# An antibody Fv against a death-on-curing family toxin

The target was a type II toxin-antitoxin system death-on-curing family toxin from Paracoccaceae.

Target sequence: MILPDAATLRIFHDAQLKRFGGAPGLRDPGLLEAAVGRVHSALAYVEMDAVEAAAMLCHAVLKNHAFVDGNKRTAYGALVMVLAGNGLRLKAGDMEIADMILTAAGSQDGHDVIADWLRPRVDAR

Starting Fv, numbered sequentially along each chain: VH: EVQLVESGGGLVQPGGSLRLSCAASEFRIYIYIMSWVRQAPGKGLEWVSVIGSMDSTNYADSVKGRFTISRDSSKNTLYLQMNSLRAEDTAVYYCARFRLFKGFEYWGQGTLVTVSS VL: DIQMTQPPSPLFASVGDRVTITCRASQSIGDLLAWYQQKPGKAPKLLIYKASNLQSGVPSRFSGSGSETEFTLTISSLQPDDFATYYCQQQYRGRYTFGQGTKVEIK

Computed backbone of the complex, before any changes:
Amino acid sequence: MILPDAATLRIFHDAQLKRFGGAPGLRDPGLLEAAVGRVHSALAYVEMDAVEAAAMLCHAVLKNHAFVDGNKRTAYGALVMVLAGNGLRLKAGDMEIADMILTAAGSQDGHDVIADWLRPRVDAR
Amino acid sequence: EVQLVESGGGLVQPGGSLRLSCAASEFRIYIYIMSWVRQAPGKGLEWVSVIGSMDSTNYADSVKGRFTISRDSSKNTLYLQMNSLRAEDTAVYYCARFRLFKGFEYWGQGTLVTVSS
Amino acid sequence: DIQMTQPPSPLFASVGDRVTITCRASQSIGDLLAWYQQKPGKAPKLLIYKASNLQSGVPSRFSGSGSETEFTLTISSLQPDDFATYYCQQQYRGRYTFGQGTKVEIK
């Protein structure tokens, strides 16, 4: 399983804010490390496919809310990085993706929601 | 409807080889963890092998080094290459699709392998 | 590998009975346990996942409980369709061992 680390997510986040705006800052570096660490810890106990791993990381970044701004954009970036690193590509429009991210962000347990949404929308790279 | 159809079973002598196939429909096998599970006549279920992300694989100790799991994304087909077959490998072989926290959600109907002199 | 033990089979029951099937793991597996139903000549069917969660389409008379090393499948009121063999399966650390099965037969 190929996963981005916290440093990679922070670089992506900073680039997104520079390009598209928002208040800079990593409010709590420990919450970002915990989001990445959650997926690594789960892989020690359960098998998951790349869709499930992408969903879990995306939801962990949304829920932990480690940045001042850009948490949703970074969570989406994390999802895409996991898919791409594991030979998959997301096929969806920007409006669909934004709606899914908002729904998952408001969900108590959004990783199943994200994974189920992804499965018909991914293909081989 | 999600379907899994196994084929390639049959009668083989000890020390022989067979390749099992599992054709999947209504989903792409490369985005799921896929597994082989077997059941000897009158016995319980035994996990055999799993293939996941980037074709990572794992095997039960009883088959490791003799069996190889693989898949062909272009044919949407899972394979089990079985070498150095033994009488204790006689079983119905199922392919199954894995889901995180659920386990084996979808199963084929199985193909019989008989290893006998 | 983690050994999964189900008590000796068969288990005889009548329609309407409350049926309880136990499963013990050789070490703690948290709640990473599934239950399957299998009828003769058919593939297994998933009933319960994560020890207590009912799979979609499975009748509510089925329930699961337990954690760590001790688990139970319960059928609250046995129906004719429920005469089958039931397997527990652990999913801890990517190894998927099954119990030997418990056959529920008509009394």
């Amino acid at each position: 399983m190929i996963l981005p680390d916290a440093a990679t997510l922070r670089i992506f986040h900073d680039a997104q804010l520079k390009r598209f705006g928002g208040a800079p800052g990593l409010r709590d570096p420990g919450l970002l490390e915990a989001a990445v660490g959650r997926v690594h810890s789960a892989l020690a106990y359960v098998e998951m496919d790349a869709v499930e791993a992408a969903a879990m990381l995306c939801h962990a970044v949304l829920k932990n809310h480690a940045f001042v701004d850009g948490n949703k954009r970074t969570a989406y970036g994390a999802l895409v990085m996991v898919l791409a690193g594991n030979g998959l590509r997301l096929k969806a429009g920007d409006m669909e993706i934004a709606d899914m991210i908002l729904t998952a962000a408001g969900s108590q347990d959004g990783h199943d929601v994200i994974a189920d949404w992804l499965r018909p929308r991914v293909d081989a790279r | 409807e999600v379907q899994l159809v196994e084929s390639g079973g049959g009668l083989v002598q000890p020390g022989g080889s067979l390749r099992l196939s599992c054709a999947a429909s209504e989903f792409r096998i490369y985005i799921y963890i896929m597994s082989w599970v077997r059941q000897a006549p009158g016995k319980g279920l035994e996990w055999v092998s799993v293939i996941g992300s980037m074709d990572s694989t794992n095997y039960a100790d009883s088959v490791k080094g003799r069996f190889t799991i693989s898949r062909d994304s272009s044919k949407n087909t899972l394979y089990l290459q079985m070498n150095s077959l033994r009488a204790e490998d006689t079983a119905v072989y199922y392919c199954a699709r894995f889901r995180l926290f659920k386990g084996f959600e979808y199963w084929g109907q199985g193909t019989l392998v008989t290893v006998s002199s | 590998d983690i050994q999964m033990t189900q008590p000796p089979s068969p288990l005889f029951a009548s329609v309407g009975d409350r049926v309880t099937i136990t499963c013990r793991a050789s070490q703690s597996i948290g709640d990473l346990l599934a239950w399957y139903q299998q009828k003769p000549g058919k593939a297994p069917k998933l009933l319960i996942y994560k020890a207590s969660n009912l799979q979609s389409g499975v009748p509510s008379r089925f329930s699961g409980s337990g954690s760590e090393t001790e688990f139970t499948l319960t059928i609250s009121s046995l129906q004719p369709d429920d005469f089958a063999t039931y397997y527990c399966q652990q999913q801890y650390r990517g190894r998927y061992t099954f119990g030997q099965g418990t056959k529920v037969e008509i009394k």

All structures and changes in binding described here were predicted, and none was measured.

## VH loops facing target Asp116 and Arg119

Trial 1 combined VH Tyr32 to Asp with VH Arg99 to Ser. The tyrosine had rested against target Arg119, while the arginine had formed a salt bridge with target Asp116, close to the like charge of Arg119. The variant was predicted to fall far behind the parent sequence, the best design at the time. It could not be placed on the target with confidence. Losing an aromatic contact and a charge pair together may have been too costly.

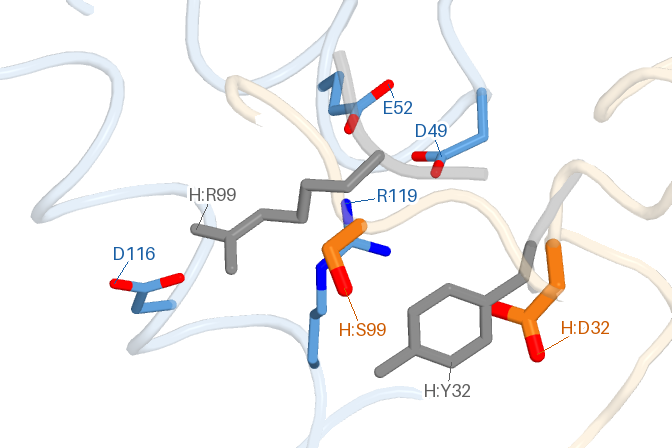
VH Tyr32 to Asp and VH Arg99 to Ser, laid onto the parent's pose near target Asp49, Glu52, Asp116 and Arg119, with old side chains gray, new ones orange and target residues blue. The close-ups each come from a single predicted structure, whose polar contacts are dashed; the text goes by what most predictions agree on, which may be fewer bonds.

Trial 2 paired VH Tyr30 to Arg with VH Arg99 to His. Tyr30 had lain against target Leu88 and Ala124 and hydrogen-bonded to the Ala124 backbone, and Arg99 had held the bridge to Asp116. Predicted binding was much weaker, and no reliable pose emerged. Histidine is short and mostly uncharged, so it probably could not maintain the bridge, though the new charge near target Leu88 may also have hurt.

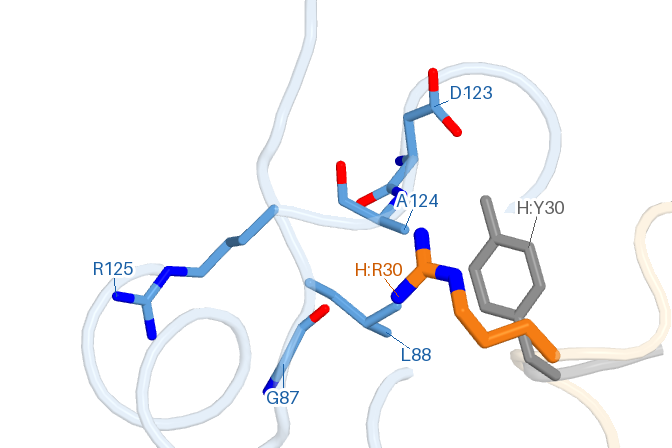
VH Tyr30 to Arg, laid onto the parent's pose beside target Leu88, Asp123, Ala124 and Arg125.

Trial 3 made the swaps VH Tyr32 to Leu and VH Leu100 to Ile. Tyr32 had contacted target Arg119. Leu100 had sat against target Val46, Met48 and Glu52, with a hydrogen bond from its backbone to Glu52. The model indicated severely impaired binding, and the binding mode was uncertain. Isoleucine branches next to the backbone and might have crowded this spot, but its effect could not be separated from that of the other swap.

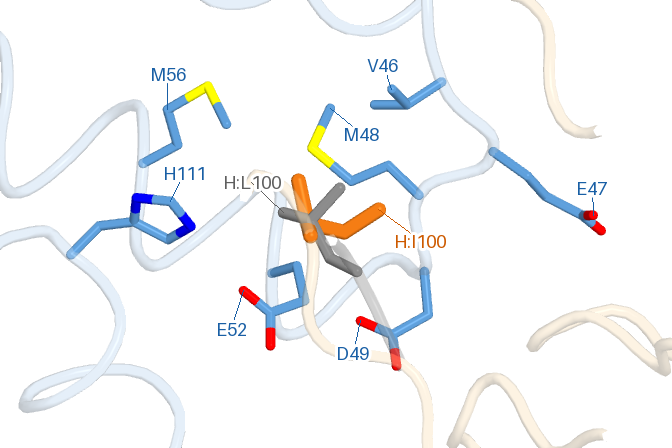
VH Leu100 to Ile, with target Val46, Glu47, Met48, Glu52 and Met56.

## VL loops and the target's Leu43 to Glu47 stretch

Trial 4 introduced VL Gly30 to Leu and VL Gly94 to Lys. Gly30 had made no consistent contact, and Gly94 had only grazed target Glu47. The pair was predicted to come out ahead, and both swaps entered the parent sequence. Leu30 still made no lasting contact, whereas Lys94 hydrogen-bonded to the backbone of target Leu43 and lay along Val46 and Glu47. Lysine's long hydrocarbon stem and charged tip suit such a surface, making it the likelier contributor, although neither swap was tried alone.

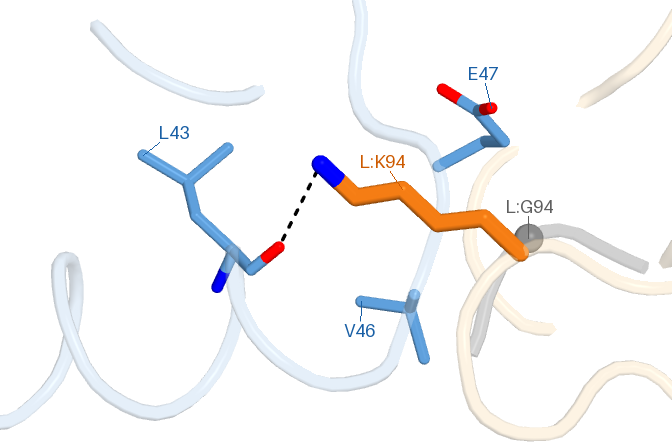
VL Gly94 to Lys, with target Leu43, Val46 and Glu47.

## CDR-H3 and its neighbors

Trial 5 changed only VH Arg99 to Lys, at the residue that bridged to target Asp116 beside Arg119. Computed binding was about the same, and the parent sequence kept arginine. Lysine preserved the salt bridge and no longer sat close to the positive charge of Arg119. Together with the serine and histidine variants, this suggested that a long, positive side chain mattered more than arginine itself.

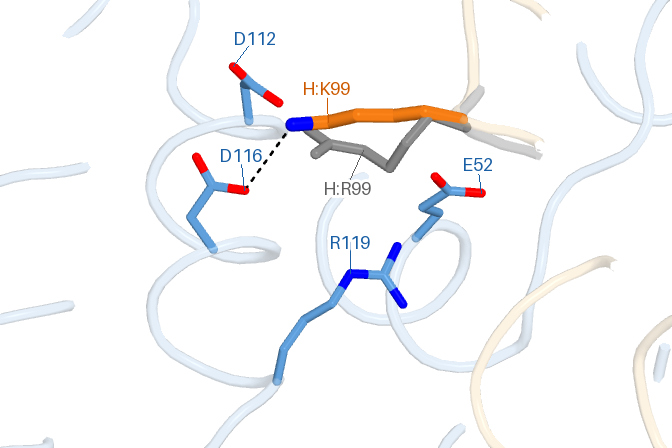
VH Arg99 to Lys, with target Glu52, Asp112, Asp116 and Arg119.

Trial 6 was the single swap VH Phe98 to Ile, replacing a ring that had leaned on target Glu47. The model pointed to impaired binding. Isoleucine made no steady contact with the target, and a new salt bridge between VH Lys102 and target Asp112 did not make up the difference. The broad ring probably reached the glutamate's hydrocarbon stem where the shorter side chain could not.

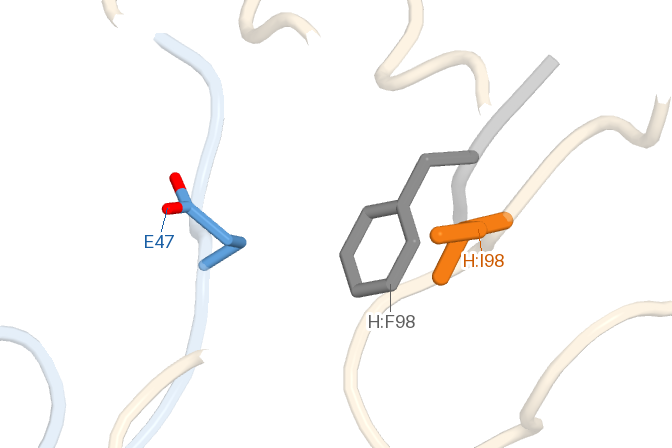
VH Phe98 to Ile, with target Glu47.

Trial 7 combined VH Phe101 to Leu with VL Lys94 to Pro. Phe101 had pressed against target Met56, and Lys94 had engaged target Leu43, Val46 and Glu47. The variant was expected to finish far behind the parent sequence, and it yielded no trustworthy complex. Proline cannot supply lysine's hydrogen bond and restricts the loop backbone, while leucine offers methionine less surface than a ring does. Either change could have been responsible.

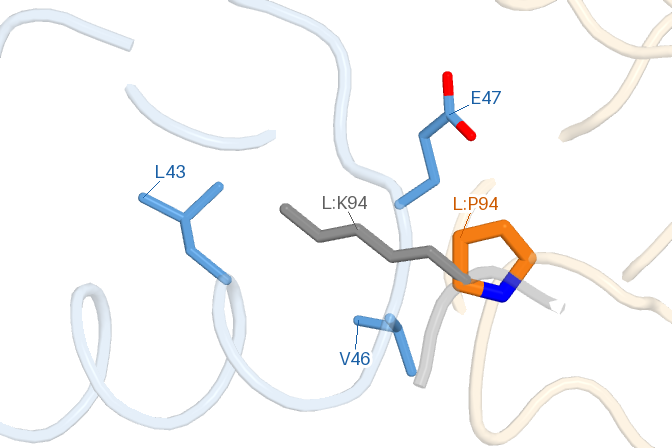
VL Lys94 to Pro, with target Leu43, Val46 and Glu47.

Trial 8 removed two side chains, through VH Tyr32 to Gly and VH Leu100 to Gly. These had covered target Arg119 and the Val46, Met48 and Glu52 patch, respectively. Predicted binding was essentially unchanged, and the parent sequence stayed as it was. Gly32 only brushed target Asp49, while Gly100 retained the backbone hydrogen bond to Glu52.

The surrounding contacts shifted. VH Arg99 settled against target Arg119, VH Arg97 drew near that same positive charge, and VH Tyr30 traded its contact with target Leu88 for a hydrogen bond to Asp123. VH Ser53 and Met54 lost their contacts with target Ala50 and Asn86. Neither large side chain seemed indispensable, though a gain at one position could have masked a loss at the other.

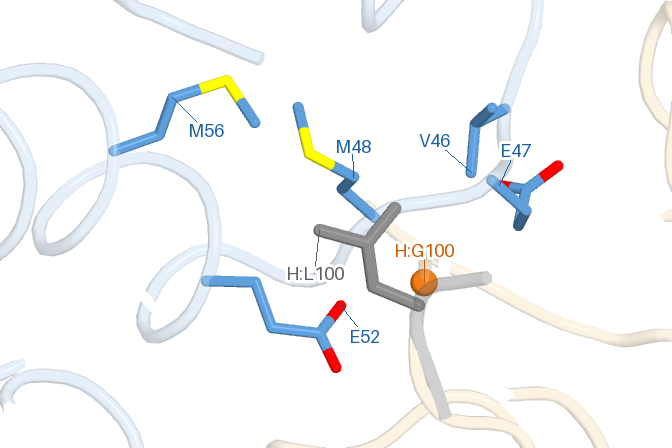
VH Leu100 to Gly, with target Val46, Glu47, Met48, Glu52 and Met56.

## CDR-H1, CDR-H2 and CDR-L3 around target Leu88, Glu47 and Tyr45

Trial 9 brought together VH Tyr30 to Ile and VH Asn58 to Arg. Tyr30 had rested on target Leu88 and Ala124, and Asn58 had lacked a stable contact. The model indicated improved binding, and both swaps were carried forward. Arg58 formed a salt bridge with target Glu47. Ile30 only skimmed target Asp123 and Ala124, but VH Ile31 now met Leu88, and VH Ser53 moved its hydrogen bond from the target's Ala50 backbone to Asn86. The new charge pair was a plausible source of the gain, though the repacking of CDR-H1 may have shared in it.

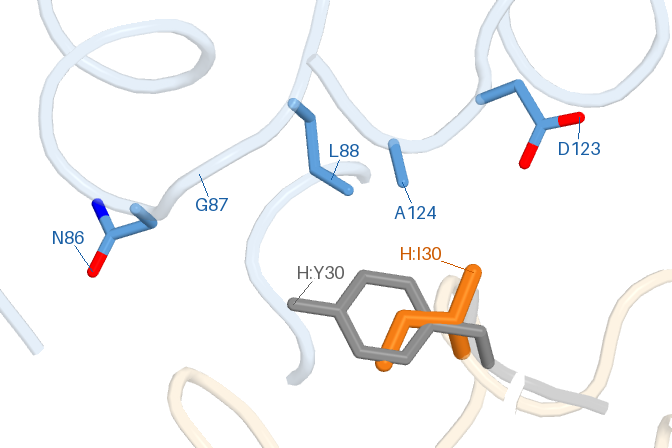
VH Tyr30 to Ile, with target Asn86, Leu88, Asp123 and Ala124.

Trial 10 paired VH Arg58 to Gly with VL Tyr92 to Asn. Arg58 had bridged to target Glu47, while Tyr92 had only lightly touched target Tyr45 in this parent sequence. The variant was predicted to trail the parent. Gly58 made no steady contact, Asn92 grazed target Tyr45 and Val46, and VH Ile31 lost its contact with target Val122. The missing salt bridge offered a ready explanation, but the VL swap could also have carried a cost.

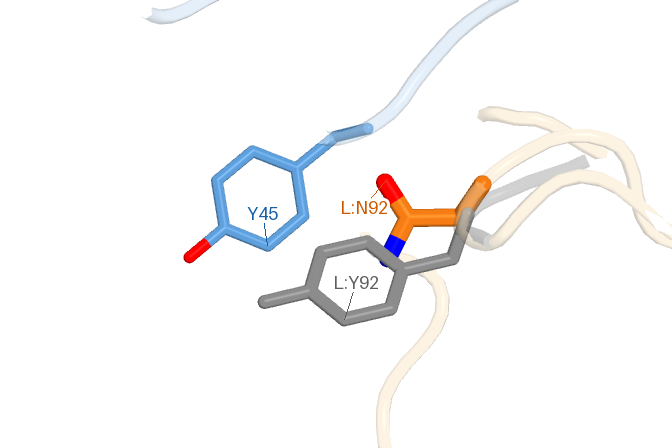
VL Tyr92 to Asn, with target Tyr45.

Trial 11 combined VH Ile31 to Leu with the same VL Tyr92 to Asn. Ile31 had nestled among target Leu88, Arg119 and Val122, with its backbone hydrogen-bonded to Arg119, and Tyr92 had brushed Tyr45. Modelled binding was weaker. Leu31 kept the Leu88 contact and the hydrogen bond but no longer packed against Arg119 or Val122. Asn92 remained in faint contact with Tyr45, and VH Ser53 lost its bond to target Asn86. Isoleucine's shape probably fitted better, although Asn92 was present in both this trial and the previous one and might have contributed to both losses.

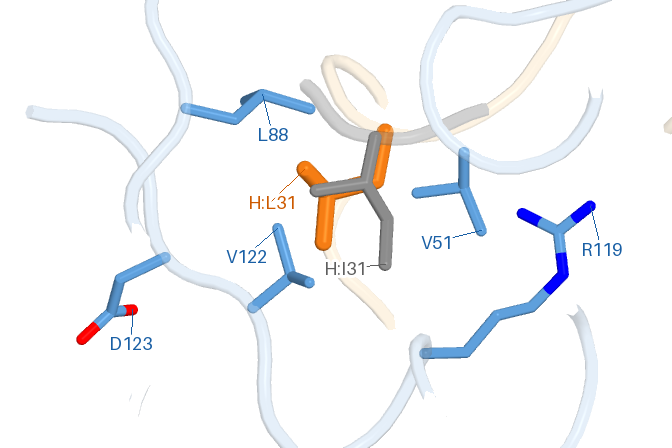
VH Ile31 to Leu, with target Val51, Leu88, Arg119, Val122 and Asp123.

Trial 12 changed only VH Ile31 to Glu, in the same niche between target Leu88, Arg119 and Val122. The model showed greatly impaired binding and gave no dependable pose. Despite the nearby arginine, the site appeared to call for a nonpolar side chain. A carboxylate there would probably have had to give up water to sit against leucine and valine.

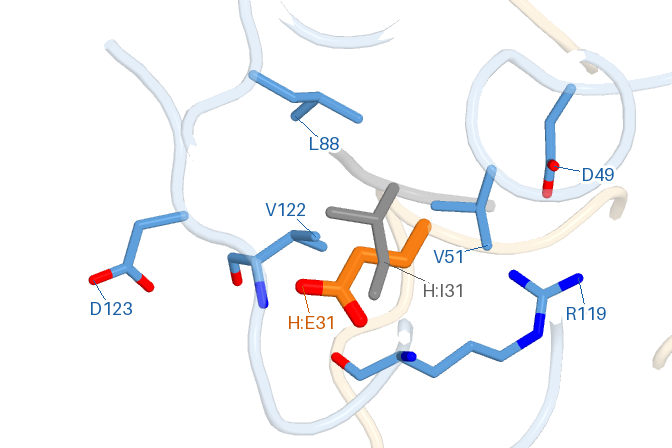
VH Ile31 to Glu, with target Asp49, Val51, Leu88, Arg119, Val122 and Asp123.

## CDR-H3 against target Met48 and Glu52

Trial 13 was the single swap VH Leu100 to Ala. Leucine had contacted target Val46, Met48 and Glu52, with a backbone hydrogen bond to Glu52. The variant was predicted to come out ahead, and it became the parent sequence. Alanine still sat against Met48 and Glu52 but gave up Val46 and the hydrogen bond, while VH Ser53 switched from target Asn86 back to the Ala50 backbone. These contacts did not account for the gain. One possibility was that the space was tight and a methyl group filled it with less strain, which would also fit the glycine and isoleucine variants.

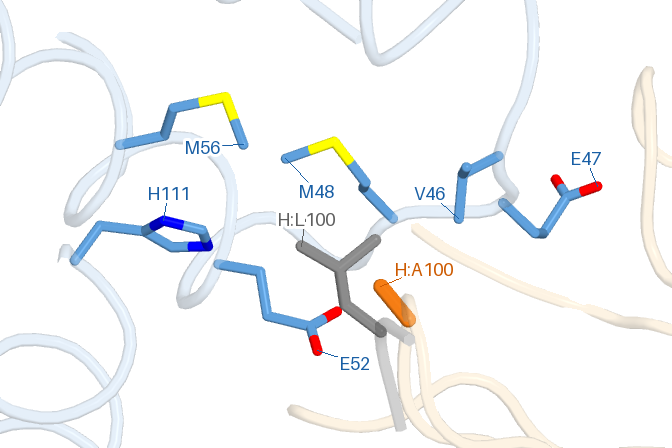
VH Leu100 to Ala, with target Val46, Glu47, Met48, Glu52, Met56 and His111.

Trial 14 combined VH Tyr32 to Arg with VH Ala100 to Asn. Tyr32 had lain against target Arg119, and Ala100 against Met48 and Glu52. Predicted binding was far weaker, and neither swap was kept. Asn100 touched the same residues as alanine, while Arg32 pressed its positive charge against Arg119. VH Arg28 lost a salt bridge to target Asp123, and VH Ile31 came away from Arg119 and Val122. Repulsion may have displaced CDR-H1, though the larger, polar residue at VH position 100 could have added to the loss.

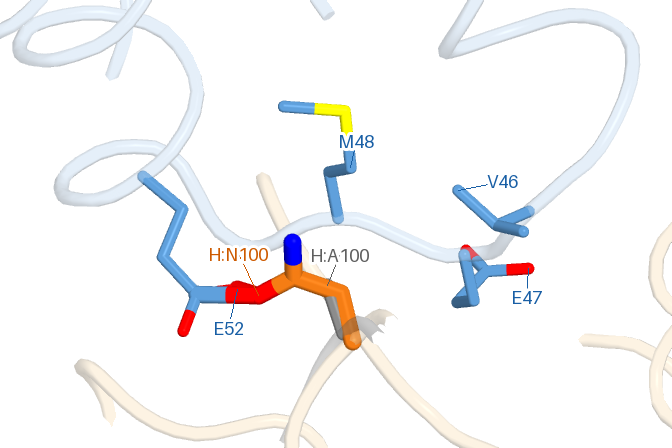
VH Ala100 to Asn, with target Val46, Glu47, Met48 and Glu52.

## The resulting interface

The best design overall came from trial 13. It carried VH Tyr30 to Ile, Asn58 to Arg and Leu100 to Ala, together with VL Gly30 to Leu and Gly94 to Lys. It was predicted to bind far better than the starting Fv, with a confidently modelled interface.

Final Fv: VH: EVQLVESGGGLVQPGGSLRLSCAASEFRIIIYIMSWVRQAPGKGLEWVSVIGSMDSTRYADSVKGRFTISRDSSKNTLYLQMNSLRAEDTAVYYCARFRAFKGFEYWGQGTLVTVSS VL: DIQMTQPPSPLFASVGDRVTITCRASQSILDLLAWYQQKPGKAPKLLIYKASNLQSGVPSRFSGSGSETEFTLTISSLQPDDFATYYCQQQYRKRYTFGQGTKVEIK

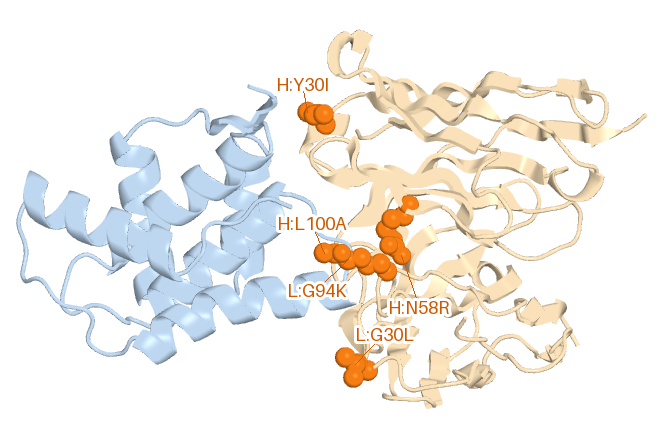
The whole final complex, with the target pale blue, the binder pale orange and the side chains that differ from the start as orange spheres.

The predictions favored a binder that surrounded target Glu47, with an aromatic ring at VH 98, an arginine at VH 58 to pair with its charge, and a lysine at VL 94 that also reached the target's Leu43 backbone. VH Ile33 and Val50 added nonpolar contact there. Nearby, VL Tyr92 and Arg93 met target Tyr45, and VH Phe101 covered target Val46 and Met56.

Around target Arg119, the predictions favored isoleucine at VH 31, packed against Leu88 and Val122, and either arginine or lysine at VH 99 to pair with Asp116. Against target Met48 and Glu52, they preferred a small nonpolar residue at VH 100, with alanine ahead of leucine.

The clearest swaps to avoid were an acid at VH 31 and isoleucine in place of the ring at VH 98. On the less certain evidence of paired swaps, the predictions also disfavored a charge of either sign at VH 32, loss of the positive side chains at VH 58, VH 99 or VL 94, and asparagine at VL 92 or VH 100.